# Substitutions at a nanobody interface with a DUF2442 protein

A phenylalanine on a β-strand marks the site where a nanobody (VHH) meets its target, a DUF2442 domain-containing protein from the PVC group. All structures and effects on binding are computed, not measured.

Target sequence: MDKLHDIEAVSFEGDCMRLVVDGTEHVFALQGISIRLLHASPEQRTNYEVSPSGYGIHWPAIDEDLSIDALLGVHHDLPRRASRATDPAR

Starting nanobody: QVKLEESGGGLVQAGRSLRLSCAASEHIDSLIWIGWFRQAPGKERESVAVISNVLDRISYADSVKGRFTISRDNAKKTLYLQMNSLKPEDTAVYYCAAQKSPTTADLSWGQGTQVTVSS

A model of the two together, with the target as the first chain:
Amino acid sequence: MDKLHDIEAVSFEGDCMRLVVDGTEHVFALQGISIRLLHASPEQRTNYEVSPSGYGIHWPAIDEDLSIDALLGVHHDLPRRASRATDPAR
Amino acid sequence: QVKLEESGGGLVQAGRSLRLSCAASEHIDSLIWIGWFRQAPGKERESVAVISNVLDRISYADSVKGRFTISRDNAKKTLYLQMNSLKPEDTAVYYCAAQKSPTTADLSWGQGTQVTVSS
Repeated sequence: MDKLHDIEAVSFEGDCMRLVVDGTEHVFALQGISIRLLHASPEQRTNYEVSPSGYGIHWPAIDEDLSIDALLGVHHDLPRRASRATDPAR
Repeated sequence: QVKLEESGGGLVQAGRSLRLSCAASEHIDSLIWIGWFRQAPGKERESVAVISNVLDRISYADSVKGRFTISRDNAKKTLYLQMNSLKPEDTAVYYCAAQKSPTTADLSWGQGTQVTVSS
């Protein structure tokens, strides 16, 4: 199974979200990232799901999704679903 | 550190329009995000409109949707806020703010420009 990122930490302090991804710490001011997270309660902020590949984080209580590649400015070529489905012999 | 300087504020009658400008020391597209914020007397600072470059997303406060438009001219390093159908409730000091890098939570703020909407 191909893993895109190790998401090692997701935490919040004030208006900032701290991510540790692939061993590197990143801090984002929520004012420009997610108004939903900016105004979310601590319980809503901690209620998240990290995708198995590390592609993204989902907060179901506030319907927010953040792509790790987007946040870091990195683009990985993810196989299209149809492409994966049509290439099992390879 | 991004230097930000707002301009274009003033006194305007309700129902009229203003356009704010924010001159930045960096190209707008090189920032993680840049946006407009405002603070009325006795109230907390609130988001008005934000361009999030990393998320390819533009966001507006519900109170300004349909009336305000954020835009930028990357070559001129300038962010704009077109404010139409102004209301007395829009009276506030308007700030430009940006984050350049995720390696520190180094948030840059402008000095603010006063917008006063008279009824």

Numbering is sequential along each chain, not by an antibody scheme. In the starting design, the first baseline, binder I32, Q99 and P102 surround that phenylalanine, target F28. Binder W33, S52, Q99 and P102 hydrogen-bond to the target backbone along V27–G32. Every substitution is in the binder.

## 1. V50A, S52I, P102L

The V50A/S52I/P102L variant's affinity is estimated to be lower than the baseline's. In CDR2, A50 largely withdraws from target G32, while I52 trades a hydrogen bond to the G32 backbone for nonpolar contact. In CDR3, L102 keeps target V27 and F28 but loses H26. Any of these losses may contribute, and the baseline stands.

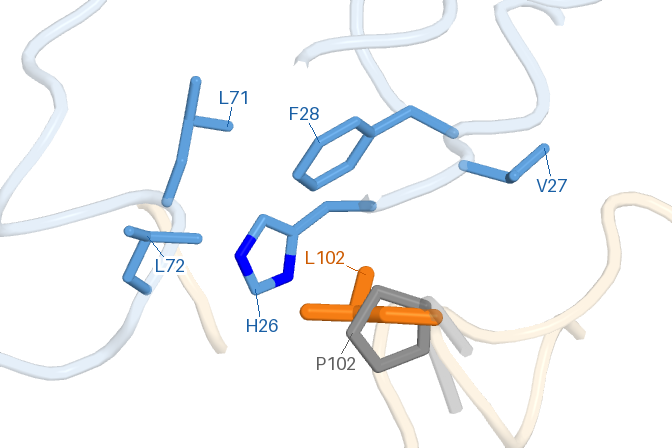
P102L with target H26, V27 and F28, showing the old side chain in gray, the new in orange and target residues in blue. In every panel, a dashed line is a polar contact in that particular model; the text follows the consensus of the predictions, so the two can differ.

## 2. V50G, V54M, L107R

For the V50G/V54M/L107R variant, the interface is predicted to bind far worse. No reliable pose emerges, so explanations are tentative. Glycine removes the CDR2 side chain lying against target G32, and arginine brings charge where CDR3 leucine meets the nonpolar target A29.

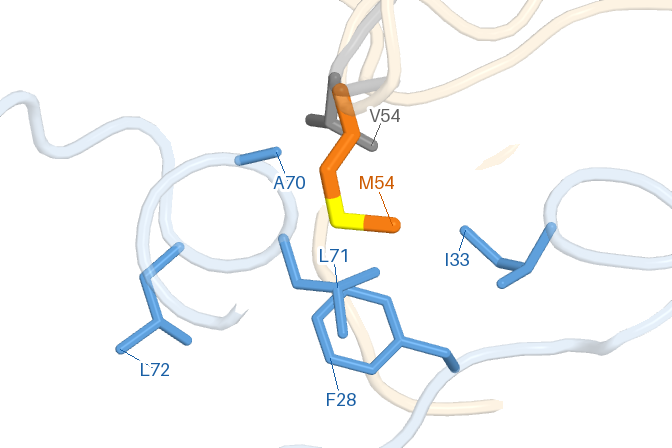
V54M overlaid on the baseline pose, with target I33, A70 and L71.

## 3. S101R, P102L, L107F

Compared with the baseline, the binder carrying S101R, P102L and L107F shows a large predicted loss of affinity. It cannot be placed with confidence. All three substitutions enlarge CDR3 residues facing the target's H26–A29 strand, so crowding is plausible.

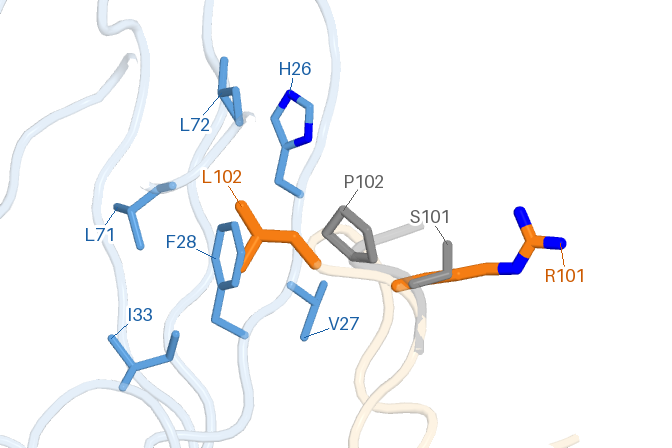
P102L and S101R overlaid on the baseline pose, with target H26, V27 and F28.

## 4. D56R, R57F

Modelling D56R with R57F suggests better binding. CDR2 position 57 gives up its salt bridge to target E64 and rests against I33, while position 56 has no stable contact before or after. The pose shifts: binder L55 leaves target L66 for A70, A105 reaches target C16, and W33 and V50 loosen from target I33 and G32, respectively.

Covering nonpolar surface may outweigh the lost salt bridge, although neither substitution is tested alone. Both enter the baseline.

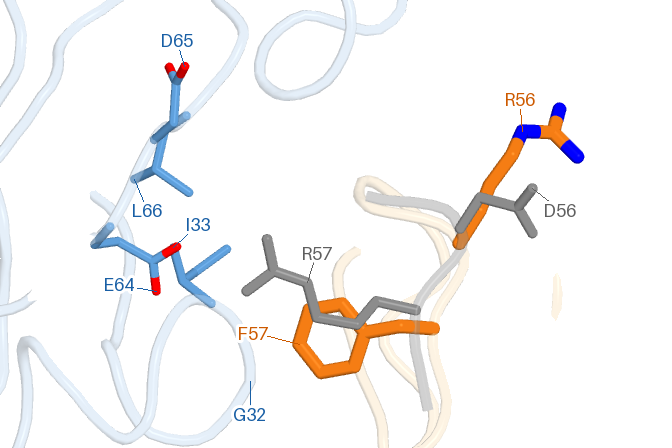
R57F and D56R with target G32, I33, E64 and L66.

## 5. I32L, P102A

The binder receives I32L and P102A, and predicted binding is essentially unchanged. CDR1 L32 still touches target F28. Like proline, A102 contacts target H26 and F28 and makes a main-chain hydrogen bond with V27, suggesting that the ring is dispensable. The variant is not adopted.

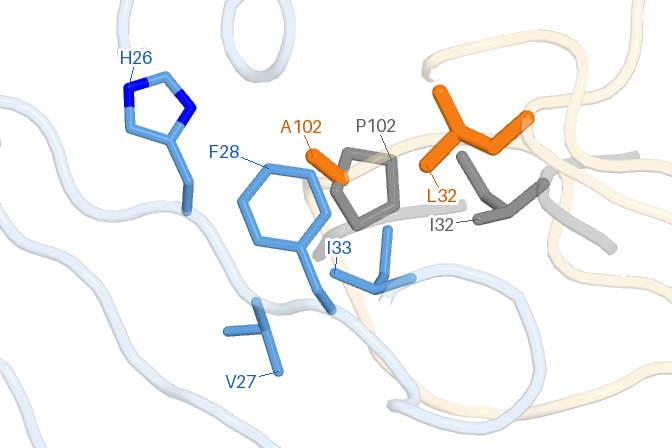
P102A and I32L with target H26, V27, F28 and I33.

## 6. I32F, S52G, L55W

The expected effect of I32F, S52G and L55W is much weaker binding. The pose is unresolved. Glycine lacks the hydroxyl that bonds to target G32, and the aromatic rings may be too large for the spaces beside target F28 and among I33, A70 and L71.

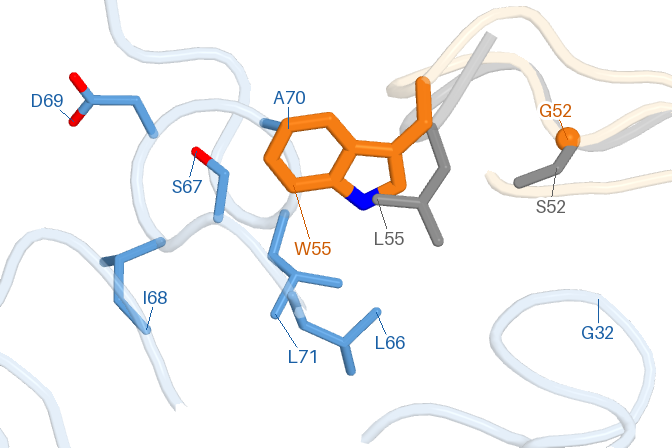
L55W and S52G overlaid on the baseline pose, with target G32, L66, A70 and L71.

## 7. I34V, K100E, P102A

The I34V/K100E/P102A variant's affinity is estimated to be higher than the baseline's. The contacts do not explain the gain: positions 34 (CDR1) and 100 (CDR3) have no lasting target partner, and A102 preserves proline's interactions. Since P102A also appears in the neutral variant 5, an indirect effect of internal packing or charge is possible. All three substitutions are carried forward.

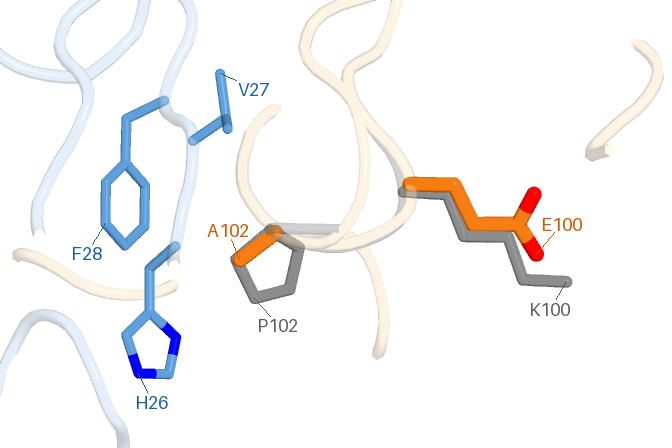
P102A and K100E with target H26, V27 and F28.

## 8. V54L, Q99S, L107T

For the V54L/Q99S/L107T variant, the modelled interface binds far worse. No dependable pose is found. Serine is probably too short to reproduce the bonds from CDR3 Q99 to the backbone of target V27 and A29. The other substitutions may disturb nonpolar contacts with target L71 and A29.

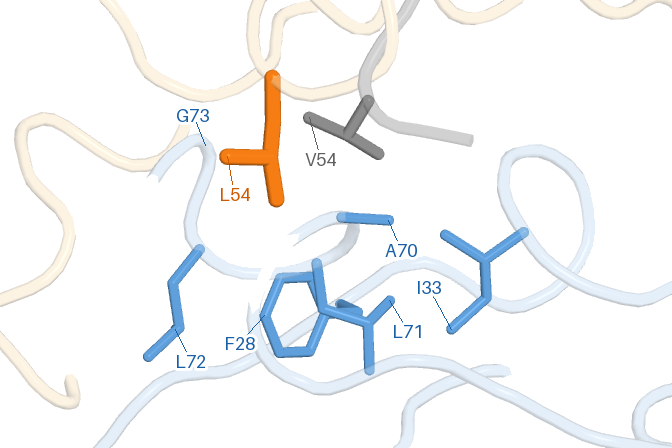
V54L with target I33, A70 and L71.

## 9. I32L, W33L, Q99R

Relative to the baseline, the binder carrying I32L, W33L and Q99R shows a large computed loss of affinity. Its placement is uncertain. I32L is tolerated in variant 5, which points toward the other two. Leucine lacks the indole with which CDR1 W33 bonds to target A29 and covers Q31–I33, and arginine may not match glutamine's hydrogen-bond geometry.

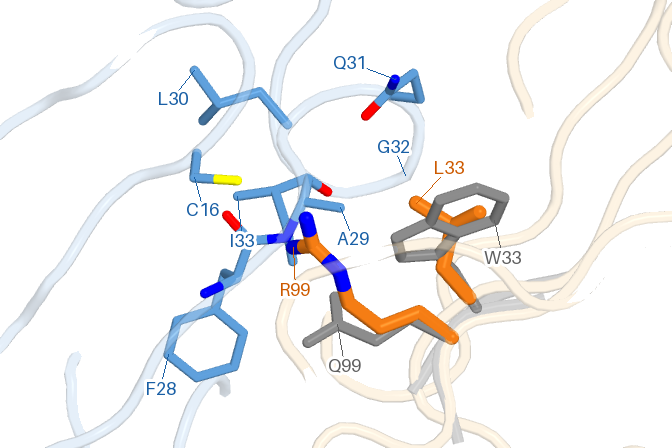
W33L and Q99R overlaid on the baseline pose, with target F28 through I33.

## 10. V50T, L55G, L107W

Modelling V50T, L55G and L107W suggests much poorer binding. There is no trustworthy pose to inspect. Glycine removes the CDR2 side chain spanning target I33 and L71, threonine adds polarity near target G32, and tryptophan may crowd target A29.

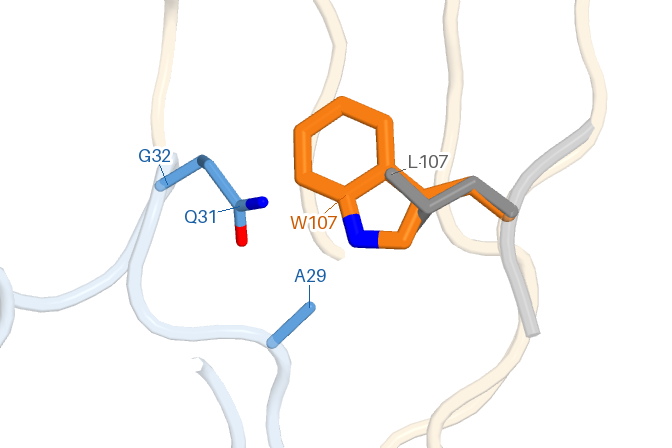
L107W overlaid on the baseline pose, with target A29, Q31 and G32.

## 11. L55H, R56Y

CDR2 receives L55H and R56Y, and the predicted outcome is a steep decline in binding. In a shifted pose, H55 meets target L66 instead of I33 and L71, and Y56 loses a glancing contact with target H75. Polar histidine probably suits the aliphatic patch less well than leucine does.

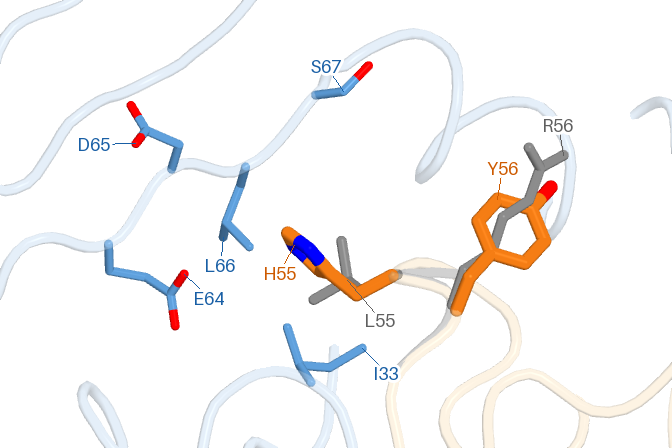
L55H and R56Y with target I33, E64 and L66, the baseline binder overlaid on the new pose.

## 12. R56T, A102G, L107V

With R56T, A102G and L107V, binding is expected to become much weaker. The pose moves, and T56 grazes target P88 instead of H75. G102 loses target H26, F28 and the V27 hydrogen bond, while V107 only brushes target A29. Shorter side chains and a more flexible backbone plausibly loosen CDR3 from the strand.

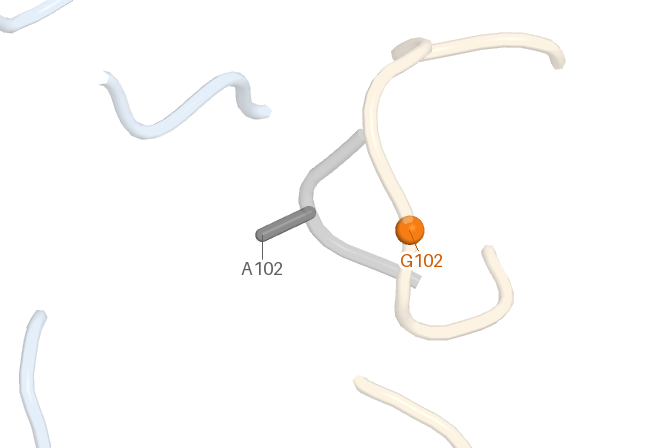
A102G with the baseline binder overlaid on the new pose and no target residue near enough to draw.

## 13. V50N, S101K, A105P

The V50N/S101K/A105P variant's affinity is estimated to be far below the baseline's. No clear pose results. Binder V50 and S101 make only marginal contacts, whereas A105 sits against target C16 and A29. Proline could distort CDR3 there, but its effect is not isolated.

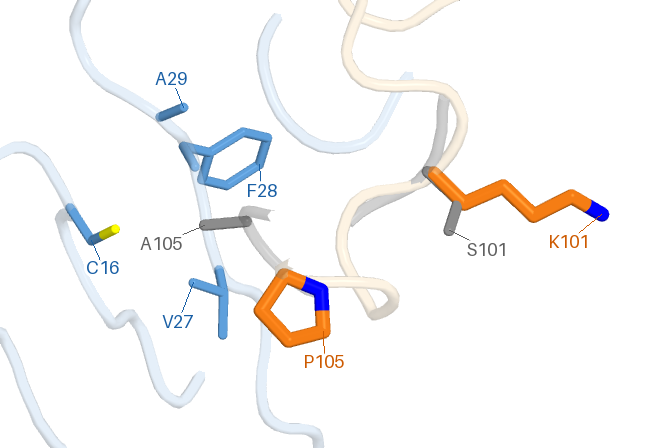
A105P and S101K overlaid on the baseline pose, with target C16, V27 and A29.

## 14. F57R, E100K, A102P

For the F57R/E100K/A102P variant, which restores three starting residues, the interface is predicted to bind far worse. R57 leaves target I33, regains the E64 salt bridge and bonds to the D65 backbone. P102 lacks alanine's contact with target H26, and K100 has no stable partner. The added polar bonds apparently do not compensate, consistent with variant 4.

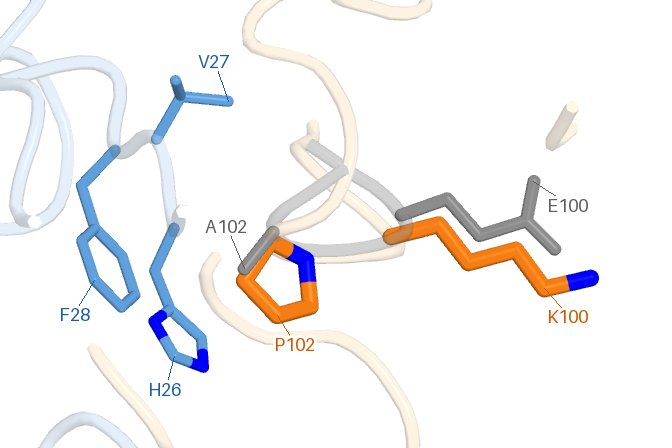
A102P and E100K with target H26, V27 and F28.

## 15. S52G, I58S

Against the baseline, the binder carrying S52G and I58S shows a large drop in predicted affinity. G52 loses the hydrogen bond to target G32, while position 58, also in CDR2, makes no persistent contact either way. The missing bond is the simplest explanation, though either substitution could destabilize the loop.

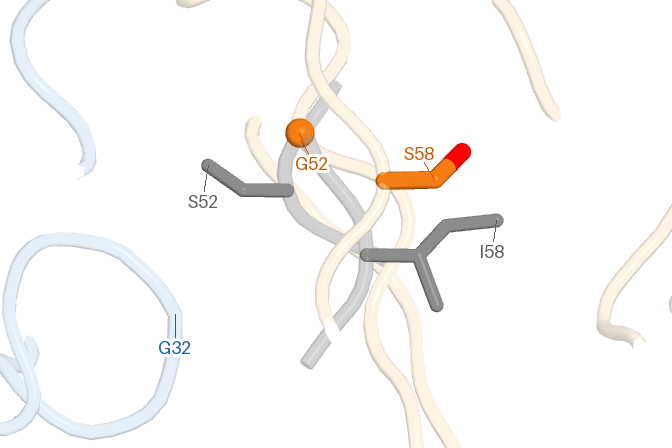
S52G and I58S with target G32.

## 16. S59L, A102L, T104N

Modelling S59L, A102L and T104N suggests poorer binding. CDR2 L59 gains contact with target I35, and CDR3 position 104 still only skims target V27. As in variant 1, L102 loses target H26 and binder I32 leaves target F28, suggesting that leucine at 102 disturbs the fit around the phenylalanine.

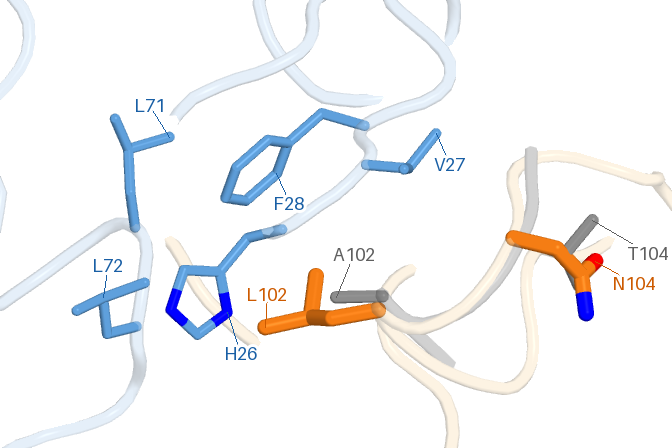
A102L and T104N with target H26, V27 and F28.

## Final design and target preferences

Variant 7 is the best design and is predicted to bind far better than the start. It carries I34V, D56R, R57F, K100E and P102A.

Final sequence: QVKLEESGGGLVQAGRSLRLSCAASEHIDSLIWVGWFRQAPGKERESVAVISNVLRFISYADSVKGRFTISRDNAKKTLYLQMNSLKPEDTAVYYCAAQESATTADLSWGQGTQVTVSS

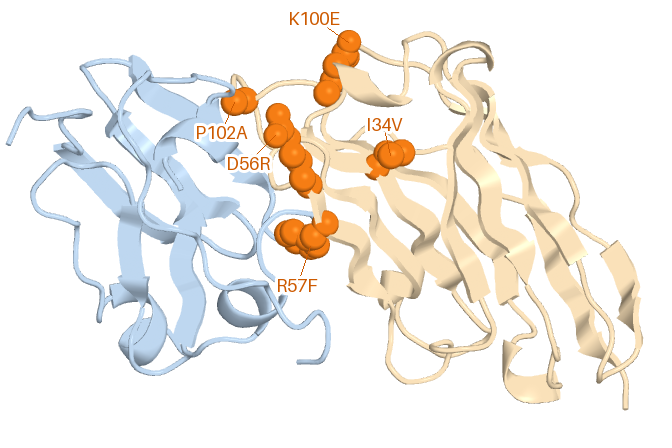
The final complex, with the target in pale blue, the binder in pale orange and side chains that differ from the start as orange spheres.

The predictions favor a binder that hydrogen-bonds to the target's backbone and covers the nonpolar side chains nearby. The bonds come from the Q99 amide (to target V27 and A29), the W33 indole (to target A29), the S52 hydroxyl (to target G32) and the main chain at 102 (to target V27), where alanine fits well.

Around these bonds, the favored side chains are hydrophobic: I32 against target F28, A105 and L107 against target A29, and V54, L55 and aromatic F57 across target I33 and L71.

The predictions disfavor glycine at binder positions 52, 55 or 102, leucine at 102, and replacement of W33, L55, Q99 or L107. Designs pairing R57 with target E64 also fare worse than their F57-bearing baseline or successor. Because every variant combines substitutions, these preferences for individual positions remain inferences.